How do you hold on to a protein surface that is greasy in some places and strongly acidic in others? Our target is a YecA family protein from Methylocucumis oryzae, possibly just one domain of it. The site is mostly helical: leucines, phenylalanines, valines and a tyrosine sit among many aspartates and glutamates. A binder has to bury oil against the first group and answer the charge of the second, often with neighboring residues on one helix.

Everything here is computed: a structure prediction model supplies the poses and judges the changes in binding, and nothing has been measured in the lab. Whether any of these designs really binds is unknown.

The target sequence is: MDYDELQSLLSDTDLTAAEAHGMAVAMISVKPNLTVETWLAELSDDAQALPTQQEHLTGWFCLIQKQLNSDAFEFNPLLPDDEEELVNRLMALKQWCQGFLYGLGRVYQQPIRTKDAQEILKDMTEFTRLDVNAEEGEEEEQAYAEISEYLRSAVFVLKDELSSNT

Our binder is a 65-residue minibinder with two helices at the interface, and it starts as: MADRRRFRRRIRDRVKRLILRLIRRLLRDGDPDRFRRLIDNFYSRTYDLFGDDFWEDIWEDFLDR

Predicted complex (target, then binder):
Amino acid sequence: MDYDELQSLLSDTDLTAAEAHGMAVAMISVKPNLTVETWLAELSDDAQALPTQQEHLTGWFCLIQKQLNSDAFEFNPLLPDDEEELVNRLMALKQWCQGFLYGLGRVYQQPIRTKDAQEILKDMTEFTRLDVNAEEGEEEEQAYAEISEYLRSAVFVLKDELSSNT
Amino acid sequence: MADRRRFRRRIRDRVKRLILRLIRRLLRDGDPDRFRRLIDNFYSRTYDLFGDDFWEDIWEDFLDR
């Protein structure tokens, strides 16, 4: 999966690839059989702005859905390549969490009942407030990698706890 | 910097707890193939990331009733 490819498909929208991916992941985690039309409706304020892009965006949605529904634990948050500046990667990480929390709110409107789910959502909210202008260095690179793995782990737990058995 | 290290330790502990949560769920379900895939996947990703004792701590907590 290529961050720049998805970002180019969203060029006519206000969304980043990280936001769109995080949103899809949250929605599919709660509703494994969600139709792509629900996600597409959230990507554009103008319902008909993306006719050519819709086929490629559908392919992206189906791939994300396959990864999340797989027994192989293949899912990863979609973030910029490791060669990108840390400030850009941190911004995308914040945006991914923003998209995830938005998408979750669209498909799950019940109280969060478990300690693990409550802590995950509190942590993701905290991640949306990260200081992207922090100093670069080994410590900061390690923190980015650790948060990324946490997000992956958190998705698997939230999927297990919040998924509808419909 | 010191706040950053405390933050990172918190994240490490949360990843550990979430993996343990998933391990317990898969063992309760009685699906050894999914359990093996979980271990293989998470071990390869976390071994270098969180240090030598990360999985030792997971197994210790798992065995502690």
């Amino acid at each position: 999966m290529d961050y720049d490819e998805l970002q180019s498909l969203l060029s006519d929208t206000d969304l980043t690839a990280a936001e769109a991916h995080g949103m899809a992941v949250a929605m599919i985690s709660v509703k494994p059989n969600l139709t792509v039309e629900t996600w597409l409706a959230e990507l554009s304020d103008d319902a008909q702005a993306l006719p050519t892009q819709q086929e490629h965006l559908t392919g992206w949605f189906c791939l994300i859905q396959k990864q999340l529904n797989s027994d192989a634990f293949e899912f990863n948050p979609l973030l910029p390549d490791d060669e990108e500046e840390l400030v850009n990667r941190l911004m995308a990480l914040k945006q991914w969490c923003q998209g995830f929390l938005y998408g979750l709110g669209r498909v799950y409107q019940q109280p969060i009942r478990t300690k693990d789910a409550q802590e995950i959502l509190k942590d993701m909210t905290e991640f949306t407030r990260l200081d992207v202008n922090a100093e670069e260095g080994e410590e900061e690179e390690q923190a980015y990698a650790e948060i990324s793995e946490y997000l992956r782990s958190a998705v698997f737990v939230l999927k297990d706890e919040l998924s509808s058995n419909t | 910097m010191a706040d950053r290290r405390r933050f990172r330790r918190r994240i490490r502990d949360r990843v550990k707890r979430l993996i343990l949560r998933l391990i317990r769920r898969l063992l309760r379900d009685g699906d050894p193939d999914r359990f093996r895939r979980l271990i293989d996947n998470f071990y390869s990703r976390t071994y270098d990331l969180f240090g030598d004792d990360f999985w030792e701590d997971i197994w210790e907590d798992f065995l502690d009733r």

Each candidate changes the parent sequence, meaning the best design so far.

We begin with R5→F plus R25→D plus N41→E. As a result of these mutations, predicted affinity decreases. On helix 1, the binder's R5 pairs with target E139 and R25 with target D160; F5 finds no lasting partner, and D25 faces D160 with the same negative charge. On helix 2, N41 hydrogen-bonds to the backbone of target F73 and to R152. E41 gains a salt bridge to R152 but loses the bond to F73's backbone. The likely trouble is lost charge pairing, though three mutations together can't be separated. The parent stays.

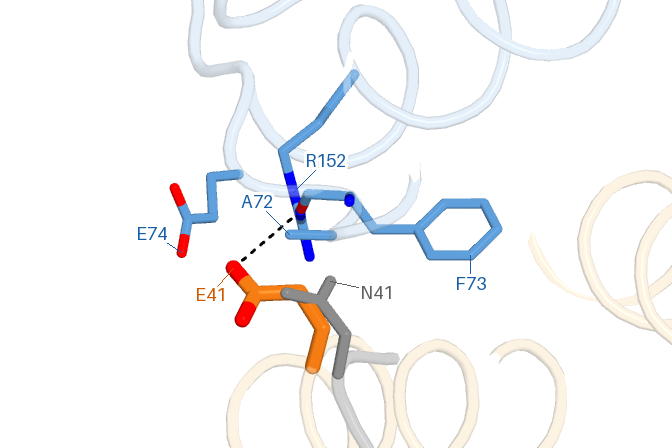
N41→E on the binder, with target residues A72, F73, E74 and R152; old side chain gray, new one orange, target blue. In every panel, a dashed line is a polar contact in that particular model; the description keeps to bonds found in a majority of the models.

Next, R4→M, near the start of helix 1. The R4→M variant looks like a better binder than the parent sequence, by prediction. R4 makes only faint contact with target A134 and E140. M4 lies against L90, L130, A143, Y144 and I147, as well as E140. A flexible, uncharged side chain probably suits this greasy pocket better than a charged one. M4 is carried forward.

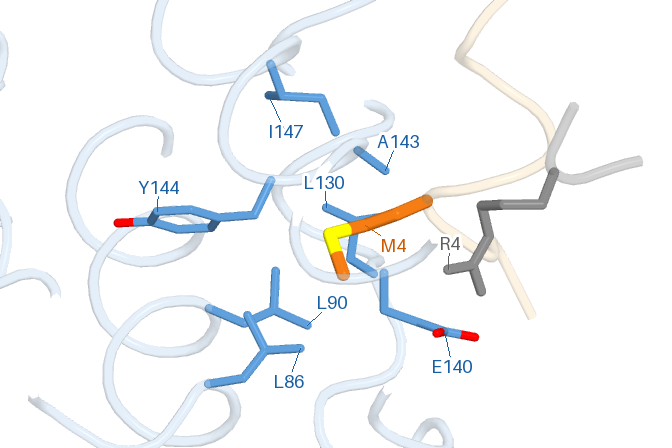
R4→M on the binder, the old binder laid onto the new pose, with target L86, L90, L130, E140, A143, Y144 and I147.

Now A2→K, in the loop before helix 1. Predicted binding strength for the A2→K variant seems level with the parent sequence. The backbone pairing between position 2 and target D131 survives, and K2 adds contact with R129 and L130. That extra reach brings no visible gain, perhaps because a lysine near R129 is a mixed blessing. A2 stays.

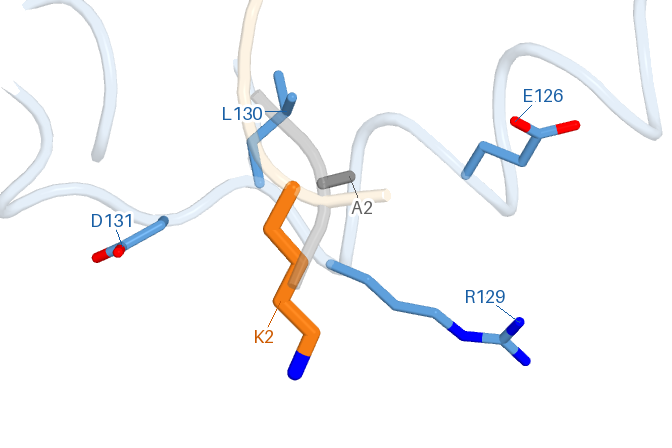
A2→K on the binder, with target residues E126, R129, L130 and D131.

The following candidate combines R25→Y plus R34→Q plus N41→D. As a result, affinity is predicted to decrease. Y25 only grazes target D160, where R25 has a salt bridge. On helix 2, Q34 still touches D71 and F73 but no longer pairs with D71's charge. D41 gains a salt bridge to R152 and gives up the hydrogen bond to F73's backbone. Two lost arginine charges facing aspartates may explain the drop, but the blame can't be divided. The parent is unchanged.

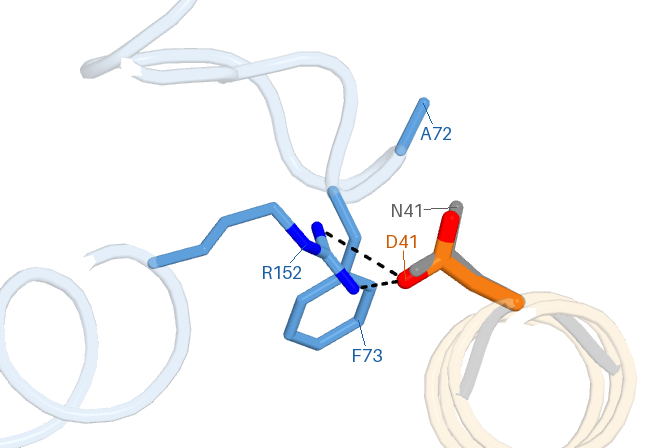
N41→D on the binder, with target residues A72, F73 and R152.

R45→K is a gentler swap on helix 2, positive for positive. The R45→K variant looks like neither a better nor a worse binder than the parent sequence, as modelled. R45 pairs with target E149 while sitting close to R152, a like charge. K45 keeps the hydrogen bond to N76 and the contact with R152, but loses E149. Perhaps that salt bridge was worth little with R152 so near. R45 remains for now.

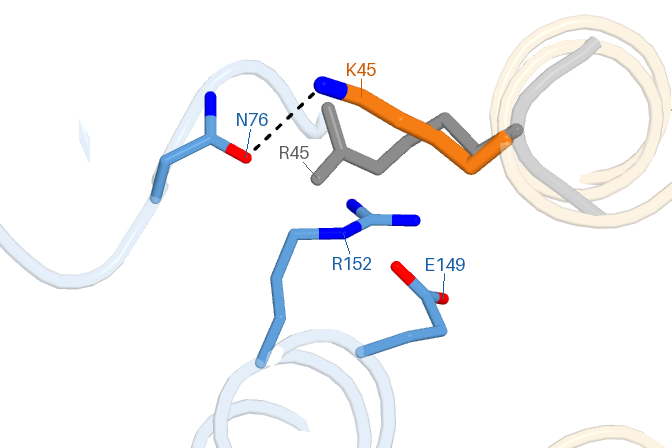
R45→K on the binder, with target residues N76, E149 and R152.

L18→N goes to the middle of helix 1. Binding strength for the L18→N variant seems level with the parent sequence, again a prediction. L18 touches D116, I120, Y150, S153, A154 and V157 on the target. N18 keeps only S153 and V157, but adds a hydrogen bond to S153. That bond may offset the lost greasy contact. L18 stays.

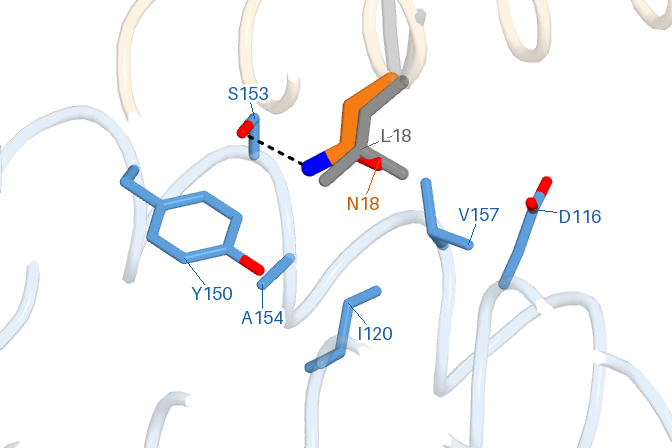
L18→N on the binder, with target residues D116, I120, Y150, S153, A154 and V157.

Then a triple: R8→H plus L22→K on helix 1, plus L49→F on helix 2. As a result of these mutations, predicted affinity decreases sharply. In the parent, R8 forms salt bridges with target E139 and E146, L22 sits against F156 and V157, and L49 rests on A145, E146 and E149. For the variant, the model can't settle on a reliable placement, so there are no new contacts to compare and no single culprit. The parent holds its place.

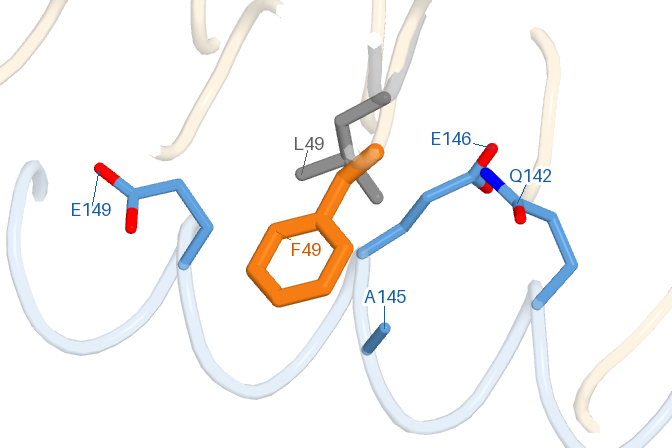
L49→F on the binder, with target residues Q142, A145, E146 and E149.

L38→F, on helix 2, trades one greasy side chain for a larger aromatic one. The L38→F variant looks like neither a better nor a worse binder than the parent sequence in the model. Both side chains lie against target F73, so the main contact is simply preserved. The parent keeps L38.

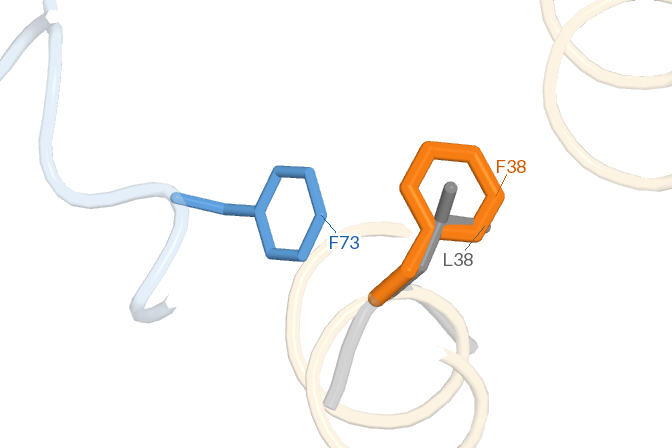
L38→F on the binder, with target residue F73.

At the same position, L38→V. Binding strength for this variant seems lower than for the parent sequence, by prediction. V38 touches A72 and F156 instead of F73, and the binder's L26 and R34 also lose their contact with F73. Valine is smaller than leucine, and probably covers F73 less well. L38 stays.

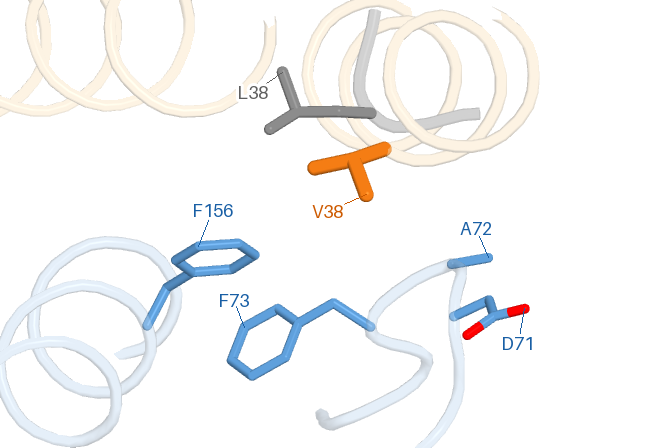
L38→V on the binder, with target residues D71, A72, F73 and F156.

M1→F sits at the very start of the chain. As a result of M1→F, predicted affinity holds. M1 rests on target D131, and F1 does so only weakly. The result suggests that little depends on this contact. M1 is kept.

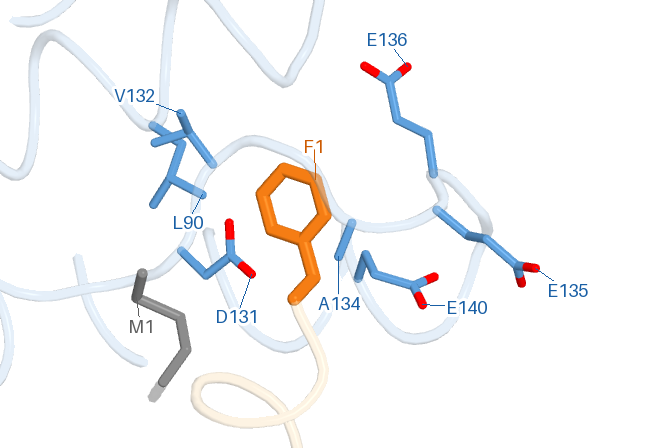
M1→F on the binder, the old binder laid onto the new pose, with target L90, D131, V132, A134, E135, E136 and E140.

R8→Y now tests position 8 by itself. The R8→Y variant looks like a worse binder than the parent sequence, as computed. R8 bridges to both E139 and E146 and also touches Q142 and A143. Y8 keeps contact with E139 and A143, but a neutral tyrosine can't replace two salt bridges, which is the likely cost. R8 stays.

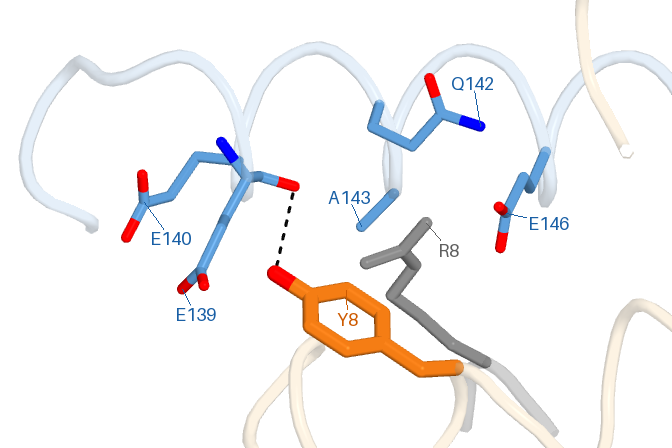
R8→Y on the binder, with target residues E139, E140, Q142, A143 and E146.

Another triple: R21→I plus R37→Q plus F50→V. Predicted binding strength for this variant seems lower than for the parent sequence. R21, on helix 1, pairs with target D116 and E161; I21 touches D116 and V157 without any charge pairing. On helix 2, R37 holds D71 by a salt bridge and a hydrogen bond to its backbone, while Q37 makes only slight contact there. F50 rests on E146, and V50 finds nothing steady. Lost positive charge is a plausible cause, but the three changes aren't isolated. The parent stands.

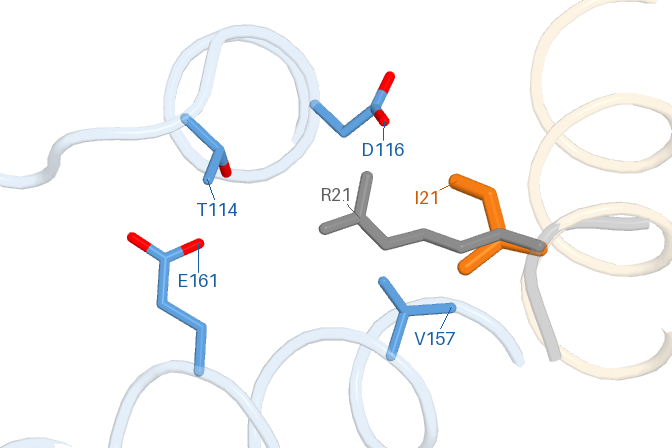
R21→I on the binder, with target residues T114, D116, V157 and E161.

The next candidate trims helix 2 with L38→I plus F42→L plus L49→A. As a result, predicted affinity decreases sharply. I38 still reaches target F73. F42 lies against R152, S153 and F156, whereas L42 scarcely meets F73 and R152. A49 keeps its backbone hydrogen bond to Q142 and its contact with E146 and E149, but loses A145. Less greasy surface is probably buried overall, though we can't say which mutation matters most. None is kept.

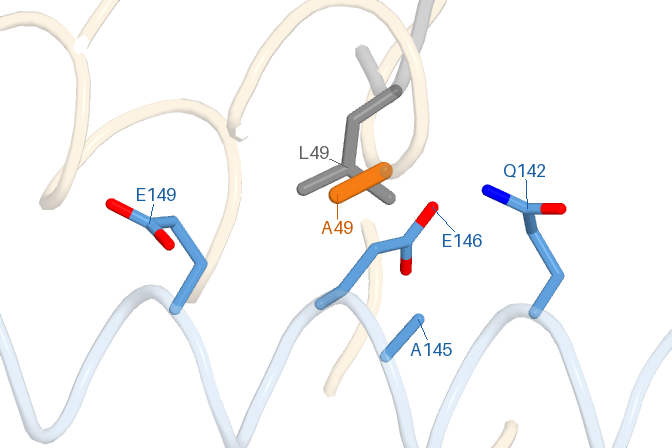
L49→A on the binder, with target residues Q142, A145, E146 and E149.

Back in the first loop, A2→M. The A2→M variant looks like neither a better nor a worse binder than the parent sequence, according to the model. M2 keeps the backbone pairing with target D131, adds one with R129, and rests on R129 and L130. The contacts alone don't explain why this adds nothing. A2 remains.

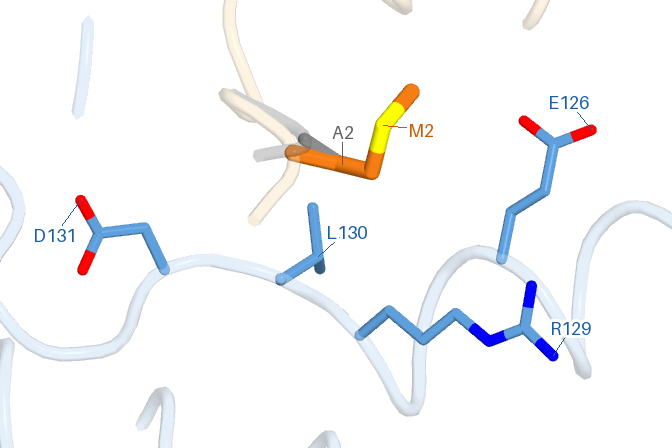
A2→M on the binder, with target residues E126, R129, L130 and D131.

Three helix 1 mutations come next: R17→Q plus L18→N plus R25→K. Predicted binding strength for this variant seems level with the parent sequence. Q17 loses salt bridges to target D116 and E119. N18 again swaps wide greasy contact for a hydrogen bond to S153. K25 keeps the salt bridge to D160, as expected when positive replaces positive. Gains and losses may cancel, so we can't call R17 dispensable. The parent is unchanged.

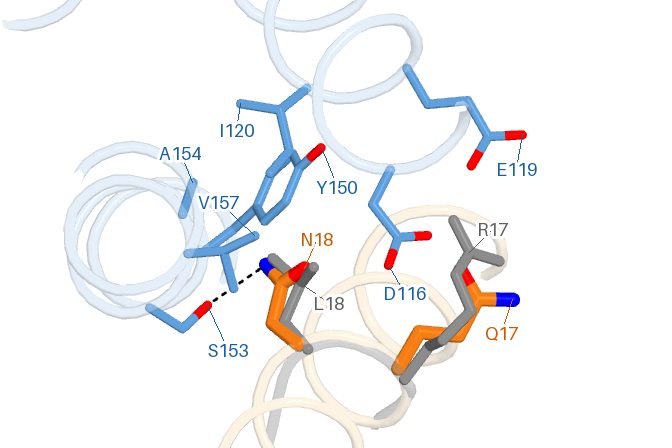
R17→Q and L18→N on the binder, with target residues D116, E119, I120, Y150, S153, A154 and V157.

Now R5→V plus N41→S plus R45→K. As a result of these mutations, predicted affinity increases. V5 gives up a salt bridge to target E140 but still rests on E139 and E140. S41 keeps the hydrogen bonds to F73's backbone and to R152, and its own backbone adds another to R152. K45 retains only faint contact with E149. R45→K made no difference alone, so the gain probably needs V5, S41 or the combination. All three are carried forward, alongside M4.

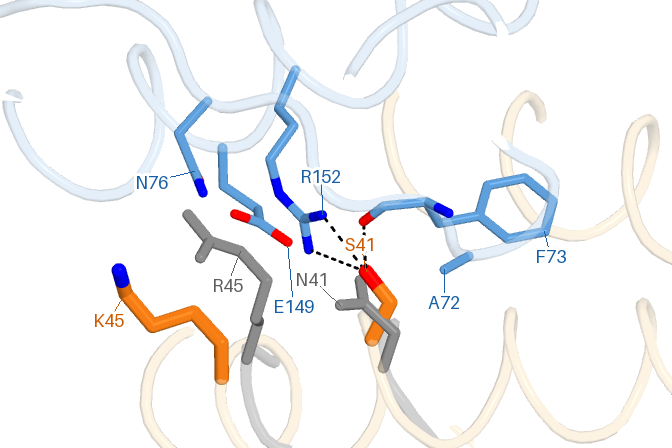
N41→S and R45→K on the binder, with target residues A72, F73, N76, E149 and R152.

On that new parent comes M1→G plus R8→Q plus L18→N. The M1→G plus R8→Q plus L18→N variant looks like neither a better nor a worse binder than the parent sequence, by prediction. G1 makes only passing contact. Q8 loses both salt bridges but hydrogen-bonds to target E146, and N18 bonds to S153 as before. Those polar bonds may soften the losses. The parent stays.

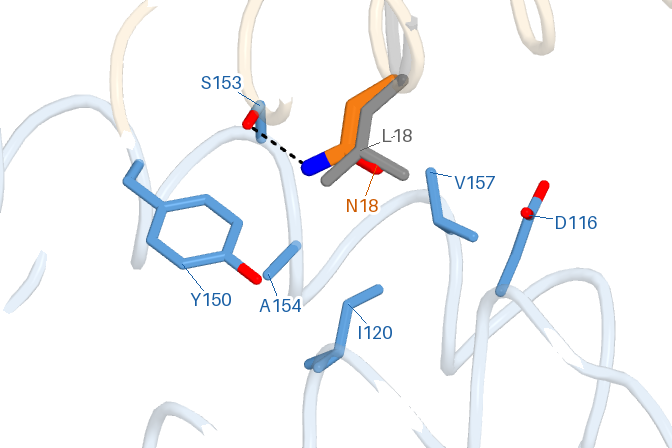
L18→N on the binder, with target residues D116, I120, Y150, S153, A154 and V157.

So the best predicted design is the parent of that last candidate, with R4→M, R5→V, N41→S and R45→K: MADMVRFRRRIRDRVKRLILRLIRRLLRDGDPDRFRRLIDSFYSKTYDLFGDDFWEDIWEDFLDR

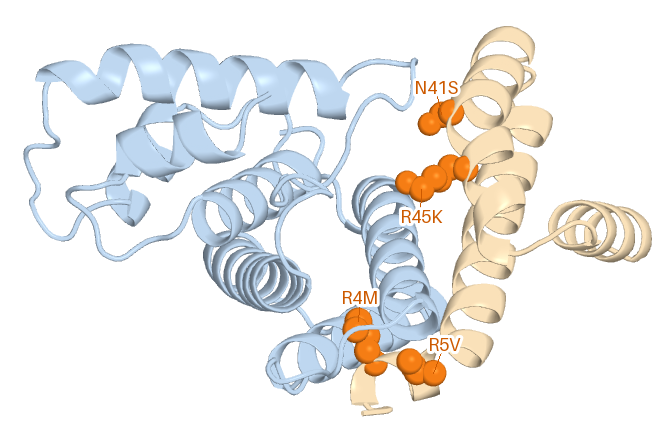
The whole final complex, target pale blue and binder pale orange, with the side chains that differ from the start as orange spheres.

What does this target want from a binder? The predictions favor a long, uncharged side chain at position 4, where methionine meets the pocket around L90, L130 and I147. At position 38 they favor leucine or phenylalanine against F73, and disfavor valine. Position 18 accepts leucine, or asparagine with its bond to S153.

Facing the acidic residues, arginine at position 8 is preferred to tyrosine; glutamine is tolerated in one combination. Positive charge at 21, 25, 34 and 37 looks worth keeping, since candidates that removed it fell, but always in company with other mutations. Lysine seems an acceptable stand-in at 25, and at 45.

At position 41, small and neutral looks safest: asparagine and serine both bond to F73's backbone, while the two acids lose that bond, in candidates that also changed elsewhere. Keeping F42 and L49 is prudent, though their replacements were never tested alone. Positions 1 and 2 appear forgiving. Above all, avoid putting negative charge beside D160, or giving up arginine's salt bridges for bulk alone.